Engineer: The starting design is a 64-residue minibinder against bacterioferritin.

Target: MQPVSPRVVELLNDALTFELTVTNTYFLNARMLDAWGLPKLGKVFYDLSIDEMRDADDLIQRVLLFDGHPNVQRLGAIRVGETAEEMIVLALDSEKAAVAQFNASAKECHELGDHGTASVFEEMVLDEEKHADWFEAQLAAIERVGAPQYLAAQITTETP

Starting binder: MILEEQLKHAREEVAKYERELADPNIGPKERILANFRLNQWQMMGEDLAQAIAQFRAEEEAARQ

Folding the sequences together gives this model.
């Protein structure tokens, strides 16, 4: 079907670029955390990478609904982090940026008269807010107990 | 092992989307989605397999 404006497909593809960027970033973070002997935290980042990949898939489906072309070849900057704490800080920054971007996209879709696409962005806002809240809680825990004690809790006694 | 479970899942997803793409009746939109999903799971599976191989090599070295 045709979108109410070509701008709707642009907003969806902008979100797709963001989602593919964080999918790759969180997956890389998971592998690095596993290599550092932090498999508990590594699994969290792996599961988050899968969640972001599902969001990318939903955006592609919406672009295809509008007979648009999904831009799957573009990525933003992948910011890796050199410590587990830095990975959490960078992830929180990305999640907060996503909340801001998707709120603005939802507002613009409503103004254009596409309430269905606005609803897609609103649902994504709620999901990214949950991720941001979790990362904020981790940083608060690190501040309370220190990074070494926090990271000790991210180690399992079981062989991976 | 957690990584082995993740790899097994990735390989199951790869096989699923390979079957979908082999269906001669697949529609053009379904083909685009299946290709995206296949590419993502293939990349993840390759990286997981490499990580498992590296971990096992480190375990073997530590036993010597």
């Amino acid at each position: 079907m045709q979108p109410v404006s070509p701008r709707v497909v642009e907003l969806l593809n902008d979100a797709l670029t963001f989602e593919l960027t964080v999918t790759n970033t969180y997956f890389l973070n998971a592998r690095m955390l596993d290599a550092w002997g932090l498999p508990k935290l590594g699994k969290v980042f792996y599961d988050l990478s899968i969640d972001e990949m599902r969001d990318a898939d939903d955006l592609i489906q919406r672009v295809l609904l509008f007979d648009g072309h999904p831009n799957v070849q573009r990525l933003g900057a992948i910011r890796v982090g050199e410590t587990a704490e830095e990975m959490i800080v960078l992830a929180l920054d990305s999640e907060k940026a996503a909340v801001a971007q998707f709120n603005a996209s939802a507002k613009e879709c409503h103004e254009l008269g596409d309430h269905g696409t606005a609803s897609v962005f609103e649902e994504m806002v709620l999901d990214e807010e949950k991720h941001a809240d979790w990362f904020e809680a981790q940083l608060a825990a690190i501040e309370r107990v220190g990074a070494p004690q926090y990271l000790a809790a991210q180690i399992t006694t079981e062989t991976p | 092992m957690i990584l082995e479970e993740q790899l097994k899942h990735a390989r199951e997803e790869v096989a699923k989307y390979e079957r979908e793409l082999a269906d001669p009746n697949i529609g053009p939109k379904e083909r685009i989605l299946a290709n995206f999903r296949l590419n993502q799971w293939q990349m993840m599976g390759e990286d997981l397999a490499q990580a498992i191989a590296q971990f096992r090599a480190e375990e073997e070295a530590a036993r010597q």

How does it sit?

Analyst: Its second helix lies along the target's helices. Binder Ile32, Leu33 and Phe36 cover a hydrophobic patch including target Leu20, Ile60 and Leu64, while binder Trp41, Met44 and Asp47 continue toward target Ile50, Met53 and Phe27. Binder Lys29 and Arg37 form salt bridges with target Asp67 and Asp57. All structures and outcomes here are computed, not measured.

Engineer: Binder Phe55, in the second helix, has no stable target contact. What does Phe55→Leu do?

Analyst: Predicted binding is unchanged. Leucine makes no lasting contact either, and the starting design remains the baseline.

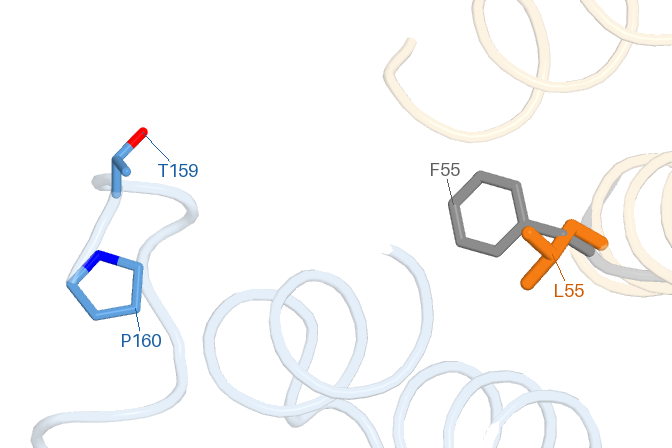
Phe55→Leu near target Thr159 and Pro160, with the old side chain gray, the new one orange and target residues blue. In every panel, a dashed line is a polar contact in that particular model; only those that persist from model to model count as bonds in the text.

Engineer: What about Ile32→Leu, Phe36→Gln and Trp41→Leu? Ile32 touches target Leu64, Phe36 meets Leu20, Asp57 and Ile60, and Trp41 covers Ile50 and Met53.

Analyst: Computed binding falls sharply, and the model cannot place the mutant reliably. Losing both aromatic rings probably strips away hydrophobic cover, though the replacements cannot be judged separately.

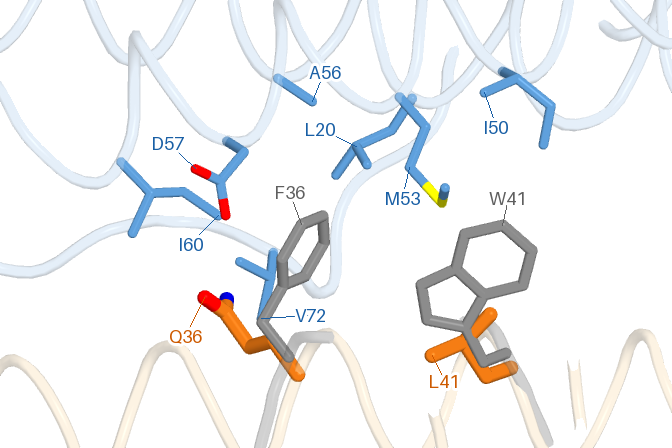
Phe36→Gln and Trp41→Leu, overlaid on the baseline pose, near target Leu20, Ile50, Met53 and Ile60.

Engineer: And Gln6→His, Asp47→Asn and Phe55→His? Gln6, in the first helix, rests against target Tyr46, and Asp47 against Phe27 and Arg31.

Analyst: This mutant underperforms in silico. His6 and Asn47 keep those partners, and Asn47 adds a backbone hydrogen bond with Arg31, but binder Met44 loses target Tyr46. Removing a negative charge beside Arg31 might contribute.

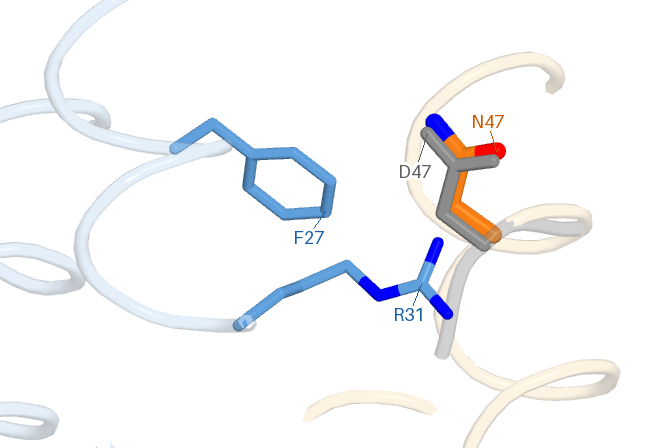
Asp47→Asn beside target Phe27 and Arg31.

Engineer: Take Leu3→Tyr, Lys29→Trp and Met43→Thr. Leu3 and Met43 only graze target Asp34 and Asn24. Besides its salt bridge, Lys29 lies against target Leu64 and hydrogen-bonds to its backbone.

Analyst: The mutant is far less likely to bind, by the model, and has no dependable pose. Lys29→Trp is my suspect, since a neutral ring cannot form that salt bridge.

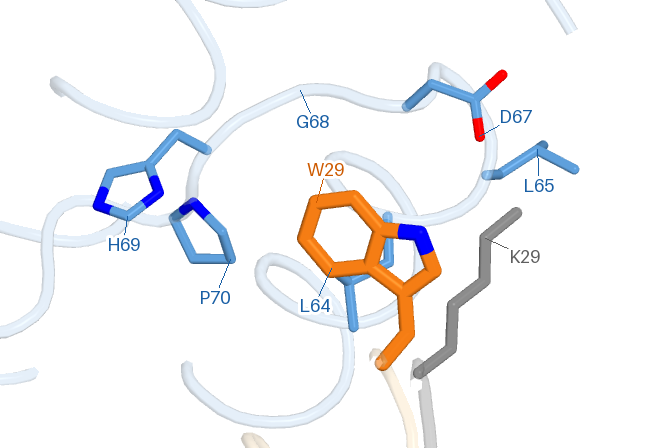
Lys29→Trp, superimposed on the baseline pose, near target Leu64, Leu65 and Asp67.

Engineer: What about Phe36→His alone, against target Leu20, Asp57 and Ile60?

Analyst: The modelled interface deteriorates badly, leaving the placement uncertain. Histidine is aromatic but smaller and more polar, so this patch seems to need a large hydrophobic ring.

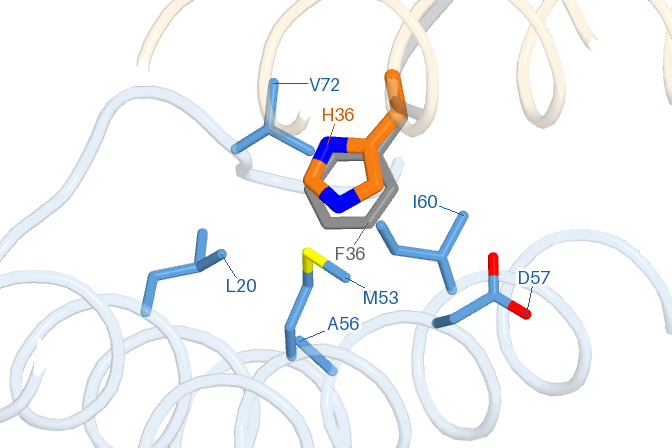
Phe36→His near target Leu20, Asp57 and Ile60.

Engineer: Asp47→Glu lengthens the side chain touching target Phe27 and Arg31. How does it fare?

Analyst: Computed binding goes up, making this the baseline. Glu47 retains Phe27 but no longer touches Arg31, so the contacts leave the gain unexplained.

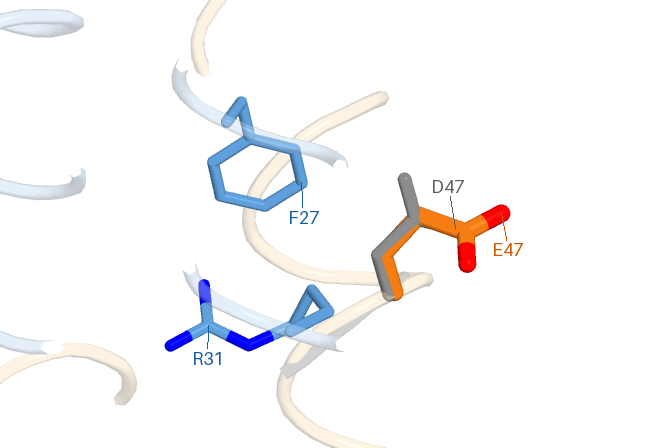
Asp47→Glu with target Phe27 and Arg31.

Engineer: Consider Met43→Tyr, Met44→Phe and Ala51→Asp. Met43 and Ala51 just brush target Asn24 and Arg31, while Met44 touches Phe27, Tyr46, Ile50 and Met53.

Analyst: The mutant outperforms in silico, and all three carry forward. Tyr43 reaches target Phe27, Phe44 trades Tyr46 for Thr23, and Asp51 forms a salt bridge with Arg31. Ring packing and charge pairing may both help.

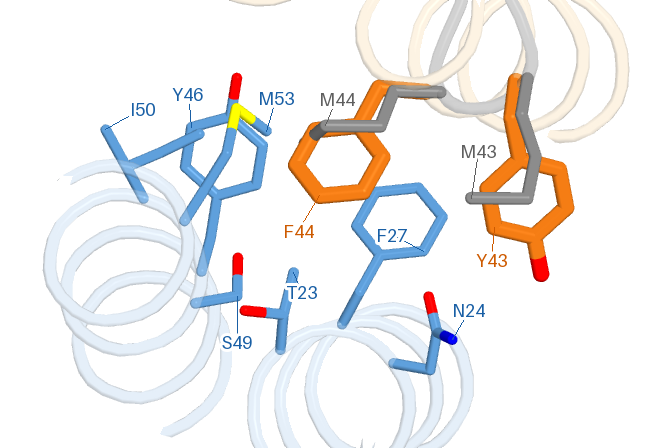
Met43→Tyr and Met44→Phe among target Thr23, Phe27, Ile50 and Met53.

Engineer: What if Glu47→Ser shortens the side chain against target Phe27?

Analyst: Predicted binding stays about level, and the baseline keeps glutamate. Serine still touches Phe27, suggesting that the charge is dispensable here, at least with binder Asp51 present.

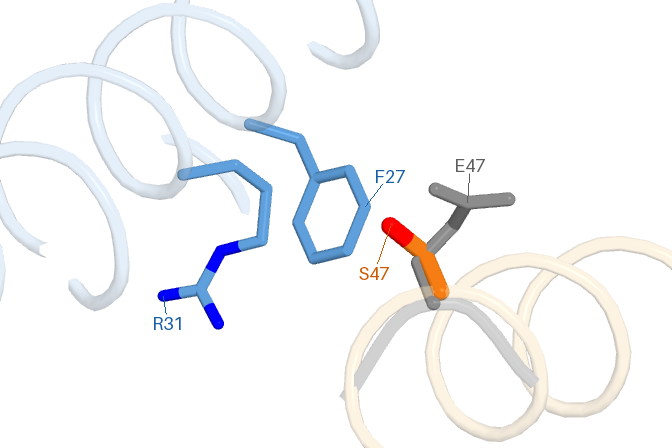
Glu47→Ser next to target Phe27 and Arg31.

Engineer: How about Lys29→Arg, Phe36→Met and Phe44→Tyr? Lys29 holds target Leu64 and Asp67, Phe36 sits on the Leu20 patch, and Phe44 meets Thr23, Phe27, Ile50 and Met53.

Analyst: Predicted binding is greatly reduced, with no trustworthy pose. Given the histidine result, losing Phe36 could suffice, but the other replacements may also matter.

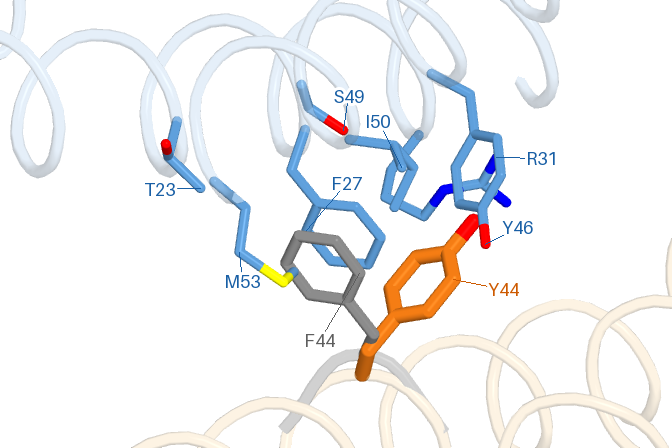
Phe44→Tyr, laid onto the baseline pose, near target Thr23, Phe27, Ile50 and Met53.

Engineer: And Arg37→Tyr, Trp41→Met and Glu47→Thr? Arg37 pairs with target Asp57, Trp41 covers Ile50 and Met53, and Glu47 touches Phe27.

Analyst: Computed binding goes down. Tyr37 lies against target Met53 and Asp57 without a salt bridge, Met41 keeps tryptophan's partners, and Thr47 adds Arg31. The lost charge pair or the smaller side chain at 41 could be responsible.

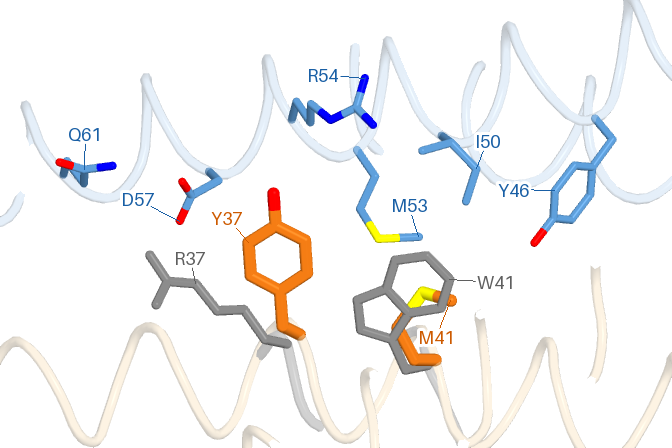
Arg37→Tyr and Trp41→Met near target Ile50, Met53 and Asp57.

Engineer: What happens with Gln6→Arg, Phe44→Val and Glu47→Ser? Gln6 touches target Tyr46, Phe44 spans Thr23, Phe27, Ile50 and Met53, and Glu47 meets Phe27.

Analyst: The modelled interface improves, and this mutant becomes the baseline. Arg6 keeps Tyr46 and gains a salt bridge with target Asp34. Val44 touches only Phe27, and Ser47 meets Phe27 and Arg31. Serine alone made little difference earlier, so the new bridge is a plausible cause, though valine may contribute.

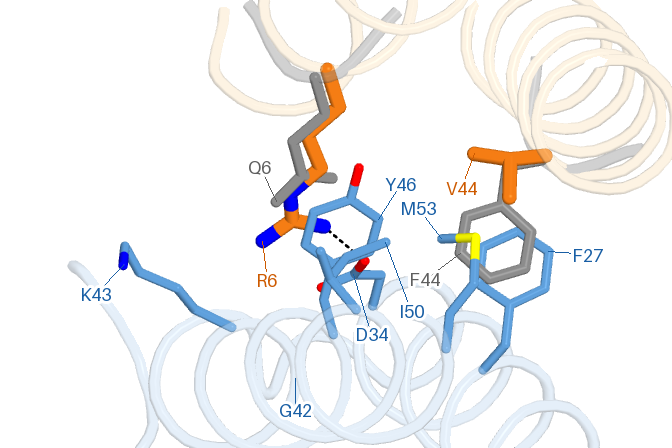
Gln6→Arg and Phe44→Val with target Phe27, Asp34 and Tyr46.

Engineer: Take Arg6→Phe, Arg37→His and Val44→Leu. The arginines pair with target Asp34 and Asp57, and Val44 touches Phe27.

Analyst: This mutant underperforms severely in silico, and no convincing pose emerges. Giving up both salt bridges is the likeliest explanation.

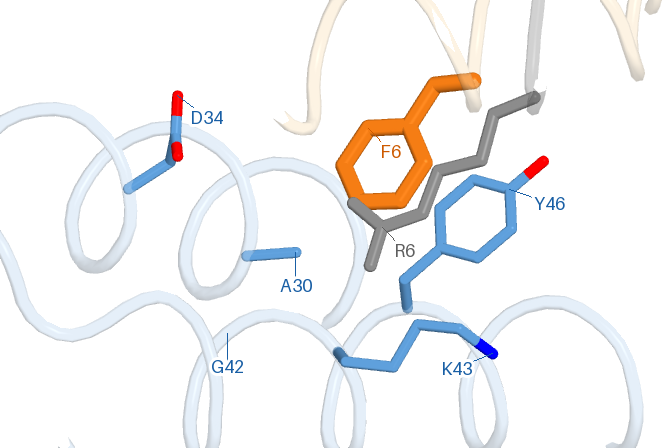
Arg6→Phe, overlaid on the baseline pose, near target Asp34 and Tyr46.

Engineer: What about Arg6→Lys, Tyr43→Phe and Leu48→Ala? Arg6 engages target Asp34 and Tyr46, while the other two rest on Phe27.

Analyst: Computed binding drops steeply. Lys6 keeps Tyr46 but misses Asp34 despite its charge. Phe43 stays on Phe27, whereas Ala48 loses it. A new hydrogen bond from binder Gln50 to target Arg31 apparently cannot offset these losses.

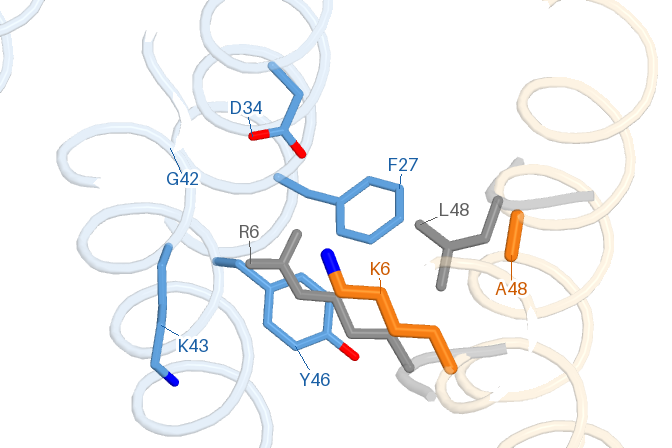
Arg6→Lys and Leu48→Ala near target Phe27, Asp34 and Tyr46.

Engineer: And Arg6→Ala by itself, at that site by target Asp34 and Tyr46?

Analyst: Predicted binding is reduced. Ala6 still touches Tyr46, and binder Met1 picks up target Ala30 and Asp34, but the salt bridge is gone. This single replacement shows that arginine contributes in the model, probably through that bridge.

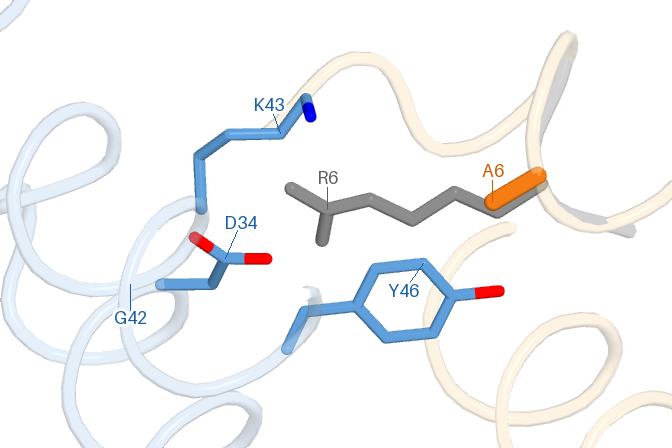
Arg6→Ala beside target Asp34 and Tyr46.

Engineer: Consider Leu3→Ser, Leu48→Gln and Gln50→Asn. Leu48 lies against target Phe27, while Leu3 and Gln50 only skim Asp34 and Arg31.

Analyst: By the model, the mutant is less likely to bind. Ser3 remains marginal, Asn50 has no lasting contact, and Gln48 merely grazes Phe27 and Arg31. As with alanine, losing leucine's hydrophobic packing may be the cost.

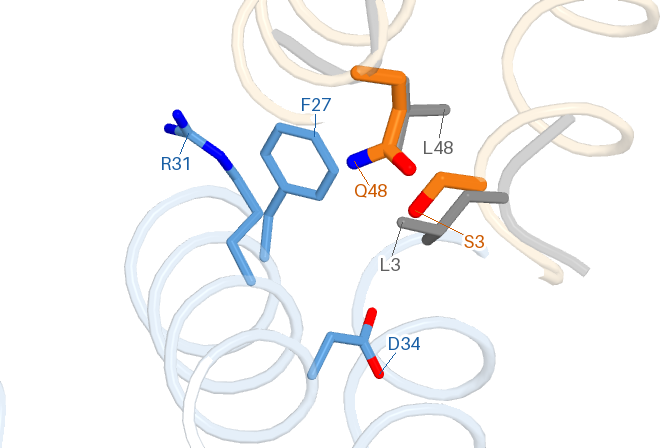
Leu3→Ser and Leu48→Gln near target Phe27, Arg31 and Asp34.

Engineer: How do Arg37→Gln, Tyr43→Ile and Asp51→Thr fare? Arg37 and Asp51 pair with target Asp57 and Arg31, and Tyr43 meets Phe27.

Analyst: The modelled interface deteriorates greatly. Both salt bridges become hydrogen bonds, and Ile43 hardly reaches Phe27. Neutral substitutes seem inadequate for these charged partners, although the lost ring could share the blame.

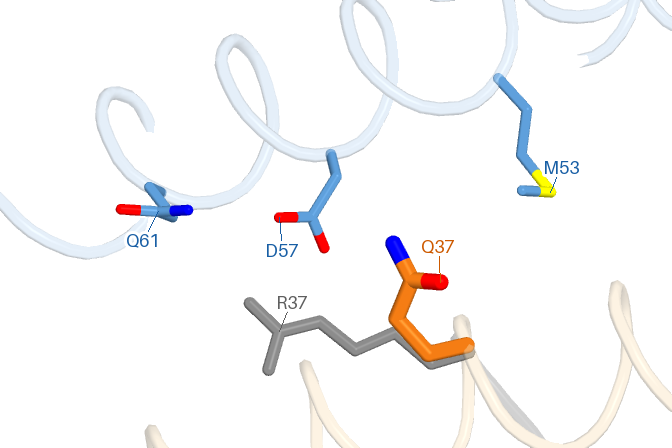
Arg37→Gln with target Met53, Asp57 and Gln61.

Engineer: What of Arg6→Gln, Gln40→Met and Tyr43→Leu? Arg6 holds target Asp34 and Tyr46, Gln40 touches Met53, and Tyr43 touches Phe27.

Analyst: Computed binding declines. Met40 keeps Met53, but Gln6 retains only Tyr46 and Leu43 loses Phe27. The missing bridge and ring are both plausible causes.

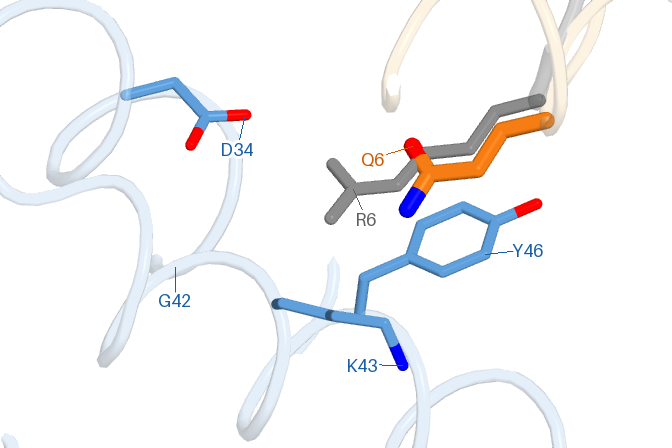
Arg6→Gln near target Asp34 and Tyr46.

Engineer: Which design comes out best overall?

Analyst: The one carrying Gln6→Arg, Met43→Tyr, Met44→Val, Asp47→Ser and Ala51→Asp relative to the start. Its predicted binding is greatly improved, and its interface is modelled with confidence.

Final binder: MILEERLKHAREEVAKYERELADPNIGPKERILANFRLNQWQYVGESLAQDIAQFRAEEEAARQ

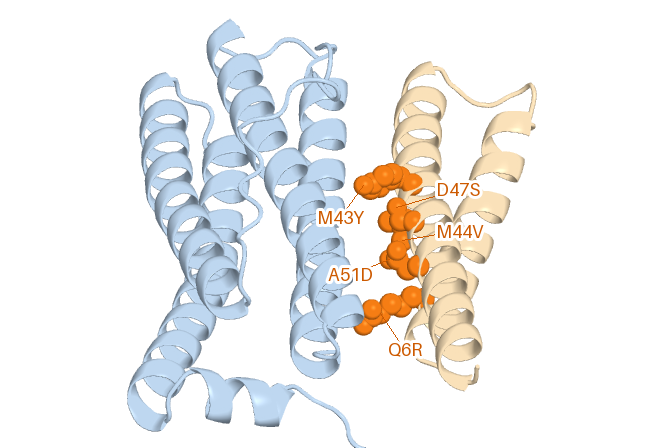
The final complex, with the target pale blue, the binder pale orange and side chains that differ from the start as orange spheres.

Engineer: So what does this target want from a binder?

Analyst: The predictions favor a hydrophobic helix face supported by salt bridges. Binder Phe36 sits on target Leu20 and Ile60, with Ile32 and Leu33 on Leu64 and Trp41 on Ile50 and Met53. Around target Phe27, they favor a ring at binder position 43 and leucine at 48, while 44 and 47 can be small.

For charge pairing, they favor binder Arg6, Lys29, Arg37 and Asp51 opposite target Asp34, Asp67, Asp57 and Arg31, respectively. Avoid polar or flexible substitutes for Phe36, shrinking Leu48 or making it polar, and neutralizing those charges. Even lysine at position 6 misses its partner. The evidence is firmest for Phe36 and Arg6, each replaced alone, while most other preferences are inferred from combined replacements.